Mutations in a minibinder against a Clostridium DUF3885 domain-containing protein

Target sequence: MKSNFNKEINLFVDKINMNVKFKNERVIELEESISHLEECELYIEKVSEKLYKILNEIFQDEDEIIFCINIYKESDKYYYLPLKLRRYLKKKDKINMISSLNENEIIEHYYINTRYNNVKIKKLISEIVKKDLGNRIEGLETSFIINKRCSVAVVLYDDRYIFIEY

Starting binder sequence: GAQAIIAALEEELDELDALLDALEKEFLEFMKWMNDNPGEVTPDVLKAYYDFPKFIEGVYDYYEDVDDELERVKRENS

The predicted pose of the binder on its target:
């Protein structure tokens, strides 16, 4: 049985008319033996290094990708407007937005067609890993990195797992 | 020489990254305050909410100008 993230990313690629369906999922555990409660800085460093290594094994610098940030909307809240992806990019590029409904949640997908080396991967990793330690960016729950040429993608959520879709 | 220019440009990019992180953190705290205090959100507060990201965008534009210069210097001295 595949995760809800597999369903979410497949819904997204369908909505943007990308002729792709991810039928398989590999989940890799990022957690180390050291508790984040006892050795917080060391834990963050180890998980971040592991995540960085996995991403760079999947994606090469010149790979053409779709990079997506998913914002889960609550009524009556103000959201971070500069989350037009620019905080995670070296160079400005055209940002697109599309909305979806997932099990009664409205999700705004901010996505860009770019190259892997245009993404500030270390900044993205830092925000993913620190998410469960009480340092959350408002509304940002998941991110997608999708290889445009082949059927492989990742879903990034928190410090526990990386979800590889293929 | 070229190496001194490259080092100076790289240092400026690091300083701009730190500035952007600080500005975005400040804006996130401002948004949190707005969400926690909706009755205090006056027209002046809303103006700041819309204007602050424009200021941040200008800093990103400058970052890109510095990065473009660094790429040019590296290319011309490779």
């Amino acid at each position: 049985m595949k995760s809800n993230f597999n369903k979410e990313i497949n819904l997204f690629v369908d909505k943007i008319n990308m002729n792709v369906k991810f039928k398989n999922e590999r989940v890799i555990e990022l957690e180390e033996s050291i508790s984040h409660l006892e050795e917080c800085e060391l834990y963050i460093e180890k998980v971040s290094e592991k995540l960085y290594k996995i991403l760079n094994e999947i994606f090469q610098d010149e790979d053409e990708i779709i990079f997506c940030i998913n914002i889960y909307k609550e009524s009556d809240k103000y959201y971070y407007l500069p989350l037009k992806l620019r905080r995670y990019l070296k160079k400005k590029d055209k940002i697109n937005m599309i909305s979806s409904l997932n099990e009664n949640e409205i999700i705004e997908h901010y996505y860009i067609n770019t190259r892997y080396n245009n993404v500030k991967i270390k900044k993205l990793i830092s925000e993913i890993v620190k998410k469960d330690l009480g340092n959350r960016i408002e509304g940002l729950e998941t991110s997608f990195i999708i290889n445009k040429r082949c059927s492989v993608a990742v879903v990034l959520y928190d410090d526990r797992y990386i979800f590889i879709e293929y | 020489g070229a190496q001194a220019i490259i080092a100076a440009l790289e240092e400026e990019l690091d300083e701009l990254d730190a500035l952007l992180d600080a500005l975005e953190k400040e804006f996130l705290e401002f948004m949190k305050w707005m969400n926690d205090n909706p009755g205090e959100v006056t027209p002046d507060v809303l103006k700041a909410y819309y204007d602050f990201p424009k200021f941040i965008e200008g800093v990103y534009d400058y970052y890109e100008d510095v990065d473009d210069e660094l790429e040019r210097v590296k290319r011309e001295n490779s």

The site on the target, a DUF3885 domain-containing protein from Clostridium, comprises a loop from D76 to Y80, helical residues L83, K84, R86 and R87, a loop from K90 to K92, and K120, K123 and N135. The 78-residue binder faces it with two helices. All structures and binding effects here come from computation, not experiment. Each variant is compared with the parent sequence, the best binder up to that point.

Binder D61, in helix 2, forms salt bridges with target R86 and K92. Is predicted binding lower or higher after mutating D to Y at position 61? Lower. The model cannot place this variant reliably, but a neutral ring would presumably forfeit the attraction to both basic residues.

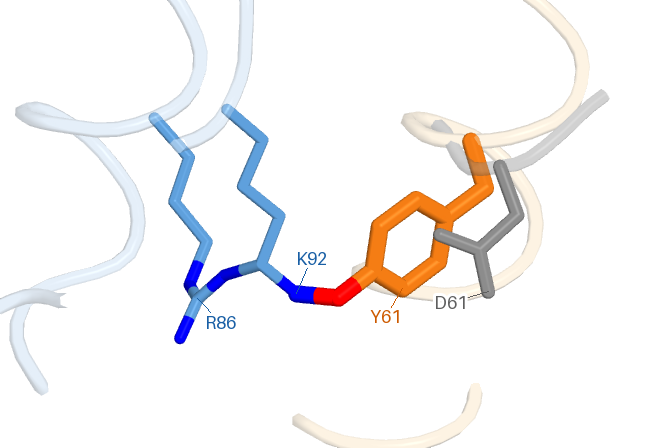
D to Y at position 61, with the old side chain in gray, the new one in orange, and target R86 and K92 in blue. Throughout, dashed lines are the polar contacts of just the one model drawn; a bond that most other predictions lack is treated as absent in the text.

Binder Y49, in helix 2, rests against target Y78 and hydrogen-bonds to the backbone of Y79. Is the variant with Y to S at position 49 predicted to bind less well than the parent sequence? No, about as well, and the parent stays. Serine only grazes target Y80. New contacts, from binder F27 to target L83 and binder P53 to target Y80, may offset the missing ring and a lost salt bridge between binder E57 and target R86.

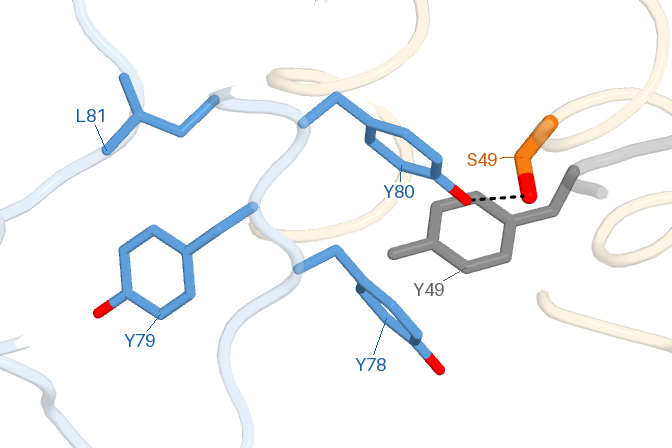
Y to S at position 49, with target Y78, Y79, Y80 and L81.

Binder E64, in helix 2, pairs with target R86, lies against K91 and K92, and hydrogen-bonds to the K92 backbone. How does modelled binding shift, if at all, with E to W at position 64? It shifts downward. Tryptophan bonds to the backbone of target L89 and touches L89, K90 and K120, which apparently cannot replace an acid among basic side chains.

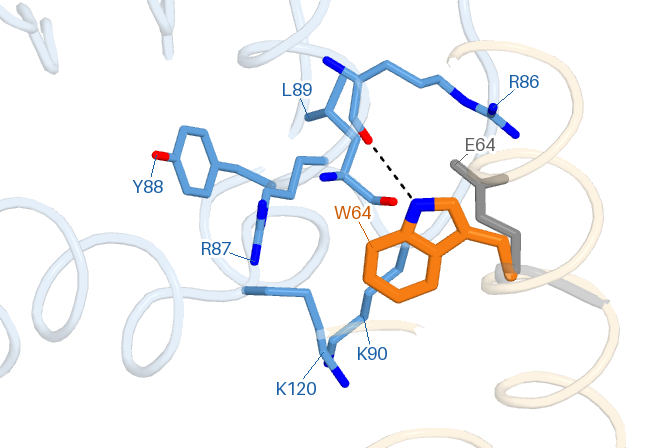
E to W at position 64, with target R86, L89, K90 and K120 and the old binder overlaid on the new pose.

If we instead swap E to N at position 64, does the binder hold on any differently? Yes, its predicted hold weakens. Asparagine only brushes target R86 and K90 through K92. Both results suggest that this position needs glutamate's charge and reach.

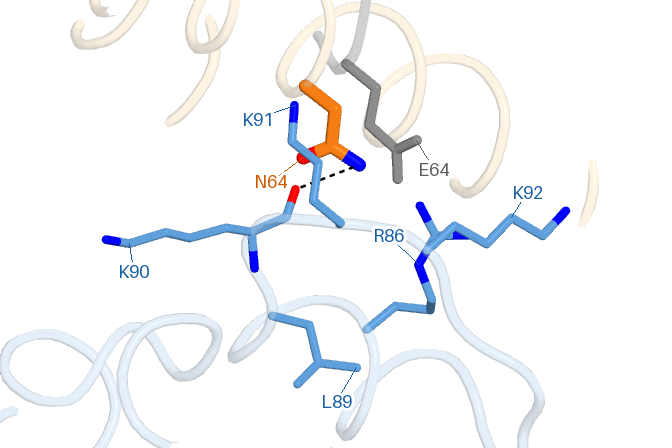
E to N at position 64, with target R86, K90, K91 and K92.

In helix 1, binder M31 touches target Y79 and Y80, and binder M34 touches Y78. Is a variant with M to R at position 31 and M to E at position 34 worth synthesizing for tighter binding? No, it is predicted to bind worse. No dependable pose emerges. Arginine may be repelled by the basic site, or glutamate may cover target Y78 poorly, but the effects cannot be separated.

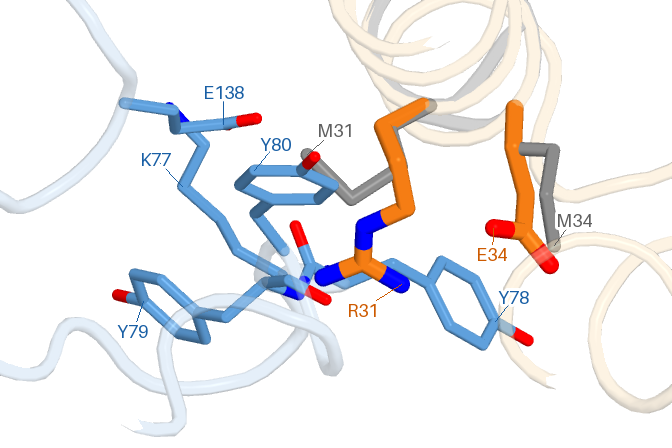
M to R at position 31 and M to E at position 34, overlaid on the earlier pose, with target Y78, Y79 and Y80.

Binder E24, in helix 1, hydrogen-bonds to target Y80 and forms salt bridges with R87 and K123. Is computed binding lower or higher after E to M at position 24? Neither; it is essentially the same, so the mutation is not kept. Methionine settles against target L83 and R87, while binder D21 picks up a bridge to R87, plausibly an even trade.

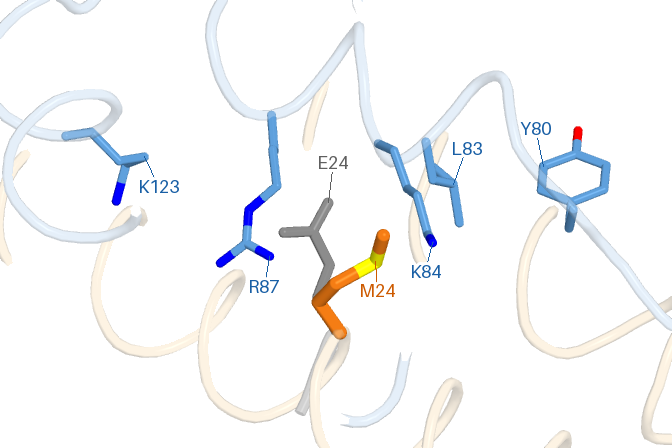
E to M at position 24, with target Y80, L83, R87 and K123.

Binder N35, in helix 1, touches target K77 and Y78 and bonds to the Y78 backbone; binder E71, in helix 2, pairs with target K91. With N to S at position 35 and E to F at position 71, is the variant expected to bind less well? Yes, less well. Its pose is uncertain. Serine may be too short to reach the target backbone, though neither mutation is tested alone.

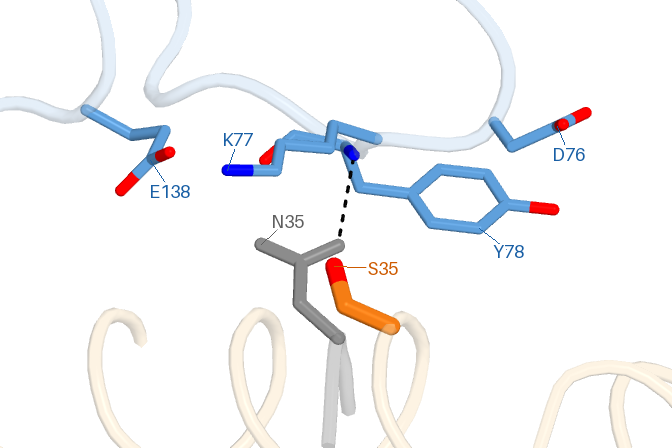
N to S at position 35, with target D76, K77 and Y78.

Binder E57, in helix 2, lies against target R86 in a salt bridge. How does predicted binding shift with E to R at position 57? It shifts sharply downward. There is no trustworthy pose to inspect. Since the variant at position 49 loses this bridge harmlessly, repulsion from target R86 is the likelier cause.

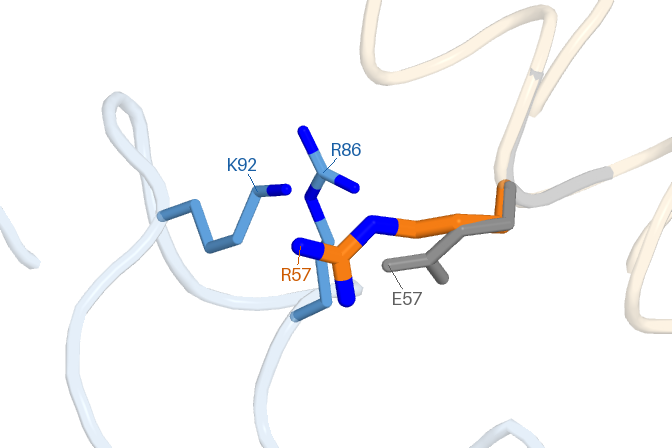
E to R at position 57, overlaid on the earlier pose, with target R86 and K92.

Binder M31 sits against target Y79 and Y80. If we swap M to W at position 31, does the modelled hold change? Not really, and the parent stays. Tryptophan contacts target Y78 and Y80 and bonds to the Y78 backbone, but binder Y49 leaves Y78. The added bulk seems to exchange one contact for another.

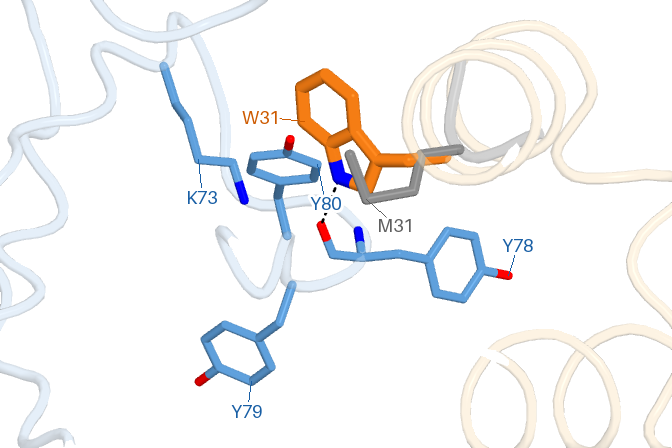
M to W at position 31, with target Y78, Y79 and Y80 and the old binder overlaid on the new pose.

Binder D21, in helix 1, pairs with target K123, as binder E71 does with target K91. Is D to P at position 21 with E to I at position 71 worth making for tighter binding? Probably not; predicted binding looks unchanged. Neither new residue keeps steady contact with the target. Both bridges appear dispensable, although new packing by binder P53 and Y60 may compensate.

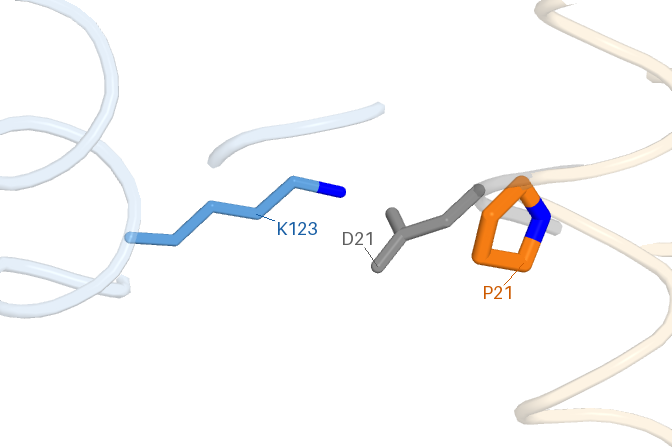
D to P at position 21, with target K123.

Binder M31 still touches target Y79 and Y80. Is predicted binding lower or higher after M to E at position 31? Higher, and this variant becomes the parent sequence. Glutamate lies against target Y78 and Y79, hydrogen-bonds to the Y80 backbone and forms a salt bridge with K84. It probably helps by retaining packing while adding polar bonds that methionine cannot supply.

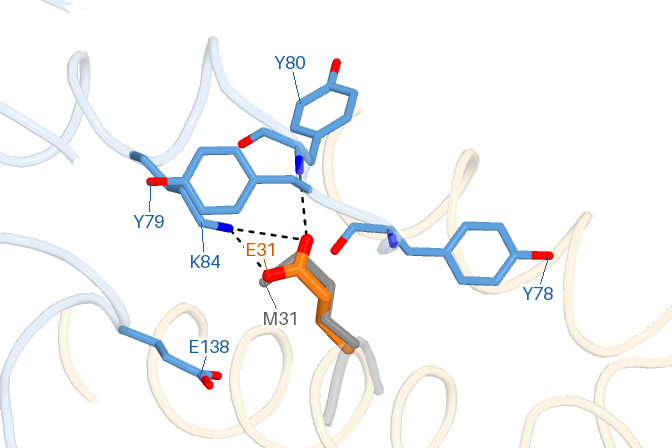
M to E at position 31, with target Y78, Y79, Y80 and K84.

Binder E24 now touches target L83 and pairs with R87 and K123, while binder P53, in helix 2, touches target Y80. With E to M at position 24 and P to I at position 53, is the variant predicted to bind less well? No, better, and both mutations are carried forward. Methionine meets target L83, and isoleucine meets Y80 and L83. Replacing proline may also steady the helix. The earlier neutral result at position 24 points toward isoleucine, but it is never tested alone.

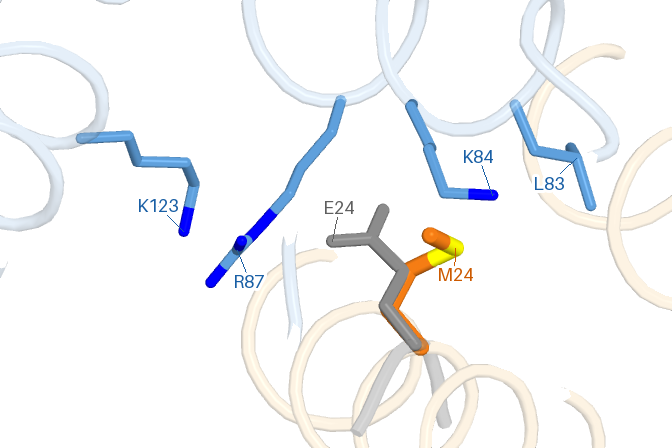
E to M at position 24, with target L83, K84, R87 and K123.

Binder E11, in helix 1, has no lasting target contact, and binder E71 now only skims target K91. How does computed binding shift with E to A at position 11 and E to R at position 71? It shifts upward, giving a new parent sequence. Alanine makes no steady contact, arginine only skims K91, and bridges from binder D17 to target K123 and binder D67 to target K91 disappear. The contacts do not explain the gain.

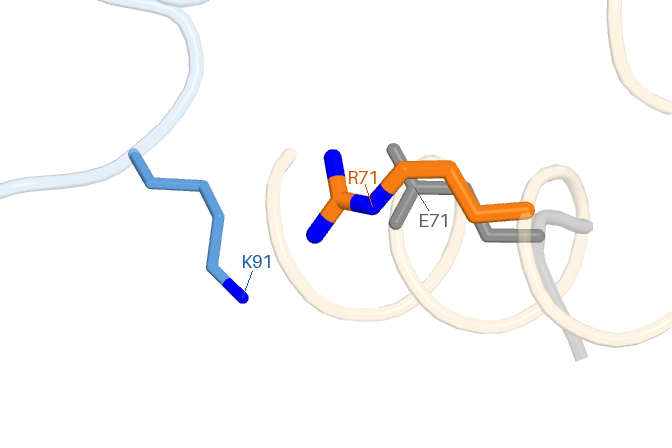
E to R at position 71, with target K91.

Binder E31 engages target Y78, Y79, the Y80 backbone and K84. If we swap E to L at position 31, does the binder hold on any differently? Yes, its predicted hold is far weaker. Leucine keeps only the contact with target Y78, supporting the inference that the carboxylate's bonds matter more here than hydrophobic bulk.

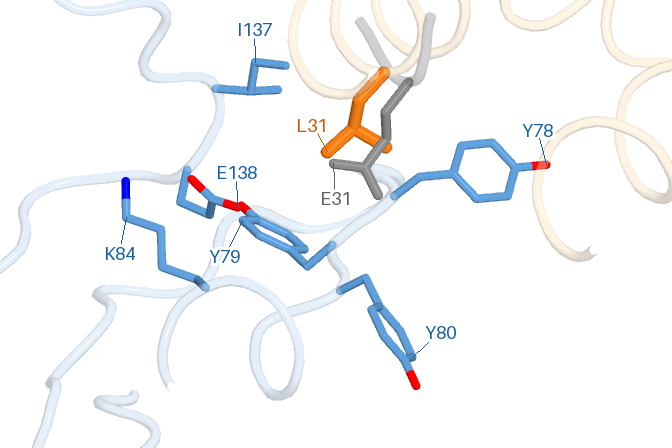
E to L at position 31, with target Y78, Y79, Y80 and K84.

Binder D21 pairs with target K123, and binder Y60, in helix 2, lies across target L83, R86 and R87. Is D to S at position 21 with Y to S at position 60 worth synthesizing for tighter binding? No, it is expected to bind worse. Binder S21 hydrogen-bonds to target R87, S60 touches only target R86, and binder E31 loses its bridge to target K84. The missing ring is the likelier cause, since an earlier variant tolerates losing D21.

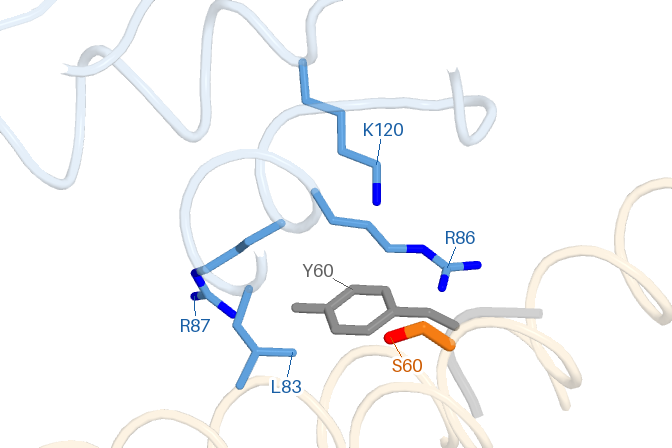
Y to S at position 60, with target L83, R86, R87 and K120.

The best design overall combines E to A at position 11, E to M at position 24, M to E at position 31, P to I at position 53 and E to R at position 71. It is predicted to bind far better than the start, with a confidently modelled interface.

Final binder sequence: GAQAIIAALEAELDELDALLDALMKEFLEFEKWMNDNPGEVTPDVLKAYYDFIKFIEGVYDYYEDVDDELRRVKRENS

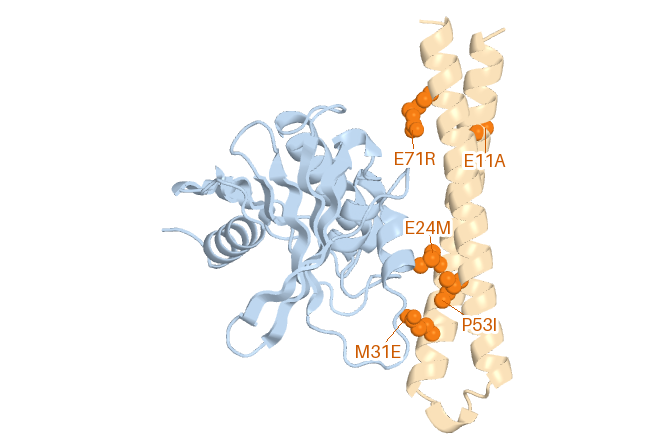
The final complex, with the target in pale blue, the binder in pale orange and side chains that differ from the start as orange spheres.

Against this target, the predictions favor well-placed acids around a patch of nonpolar packing. Binder position 31 does best with glutamate, reaching target K84 and the Y80 backbone, and so does position 64, reaching target R86 and the K92 backbone. Acids are also favored at binder positions 57 and 61, which in the final model meet target Y80 and R86, respectively. On the weaker evidence of paired mutations, the binder favors isoleucine at 53 against target Y80, tyrosine at 60 across target L83, R86 and R87, and methionine at 34 and asparagine at 35 beside target Y78.

Binder positions 21, 24, 49 and 71 are more forgiving, so not every salt bridge needs preserving. The predictions argue against neutral replacements at 61 and 64 and, most strongly, against arginine at 57 or leucine in place of glutamate at 31.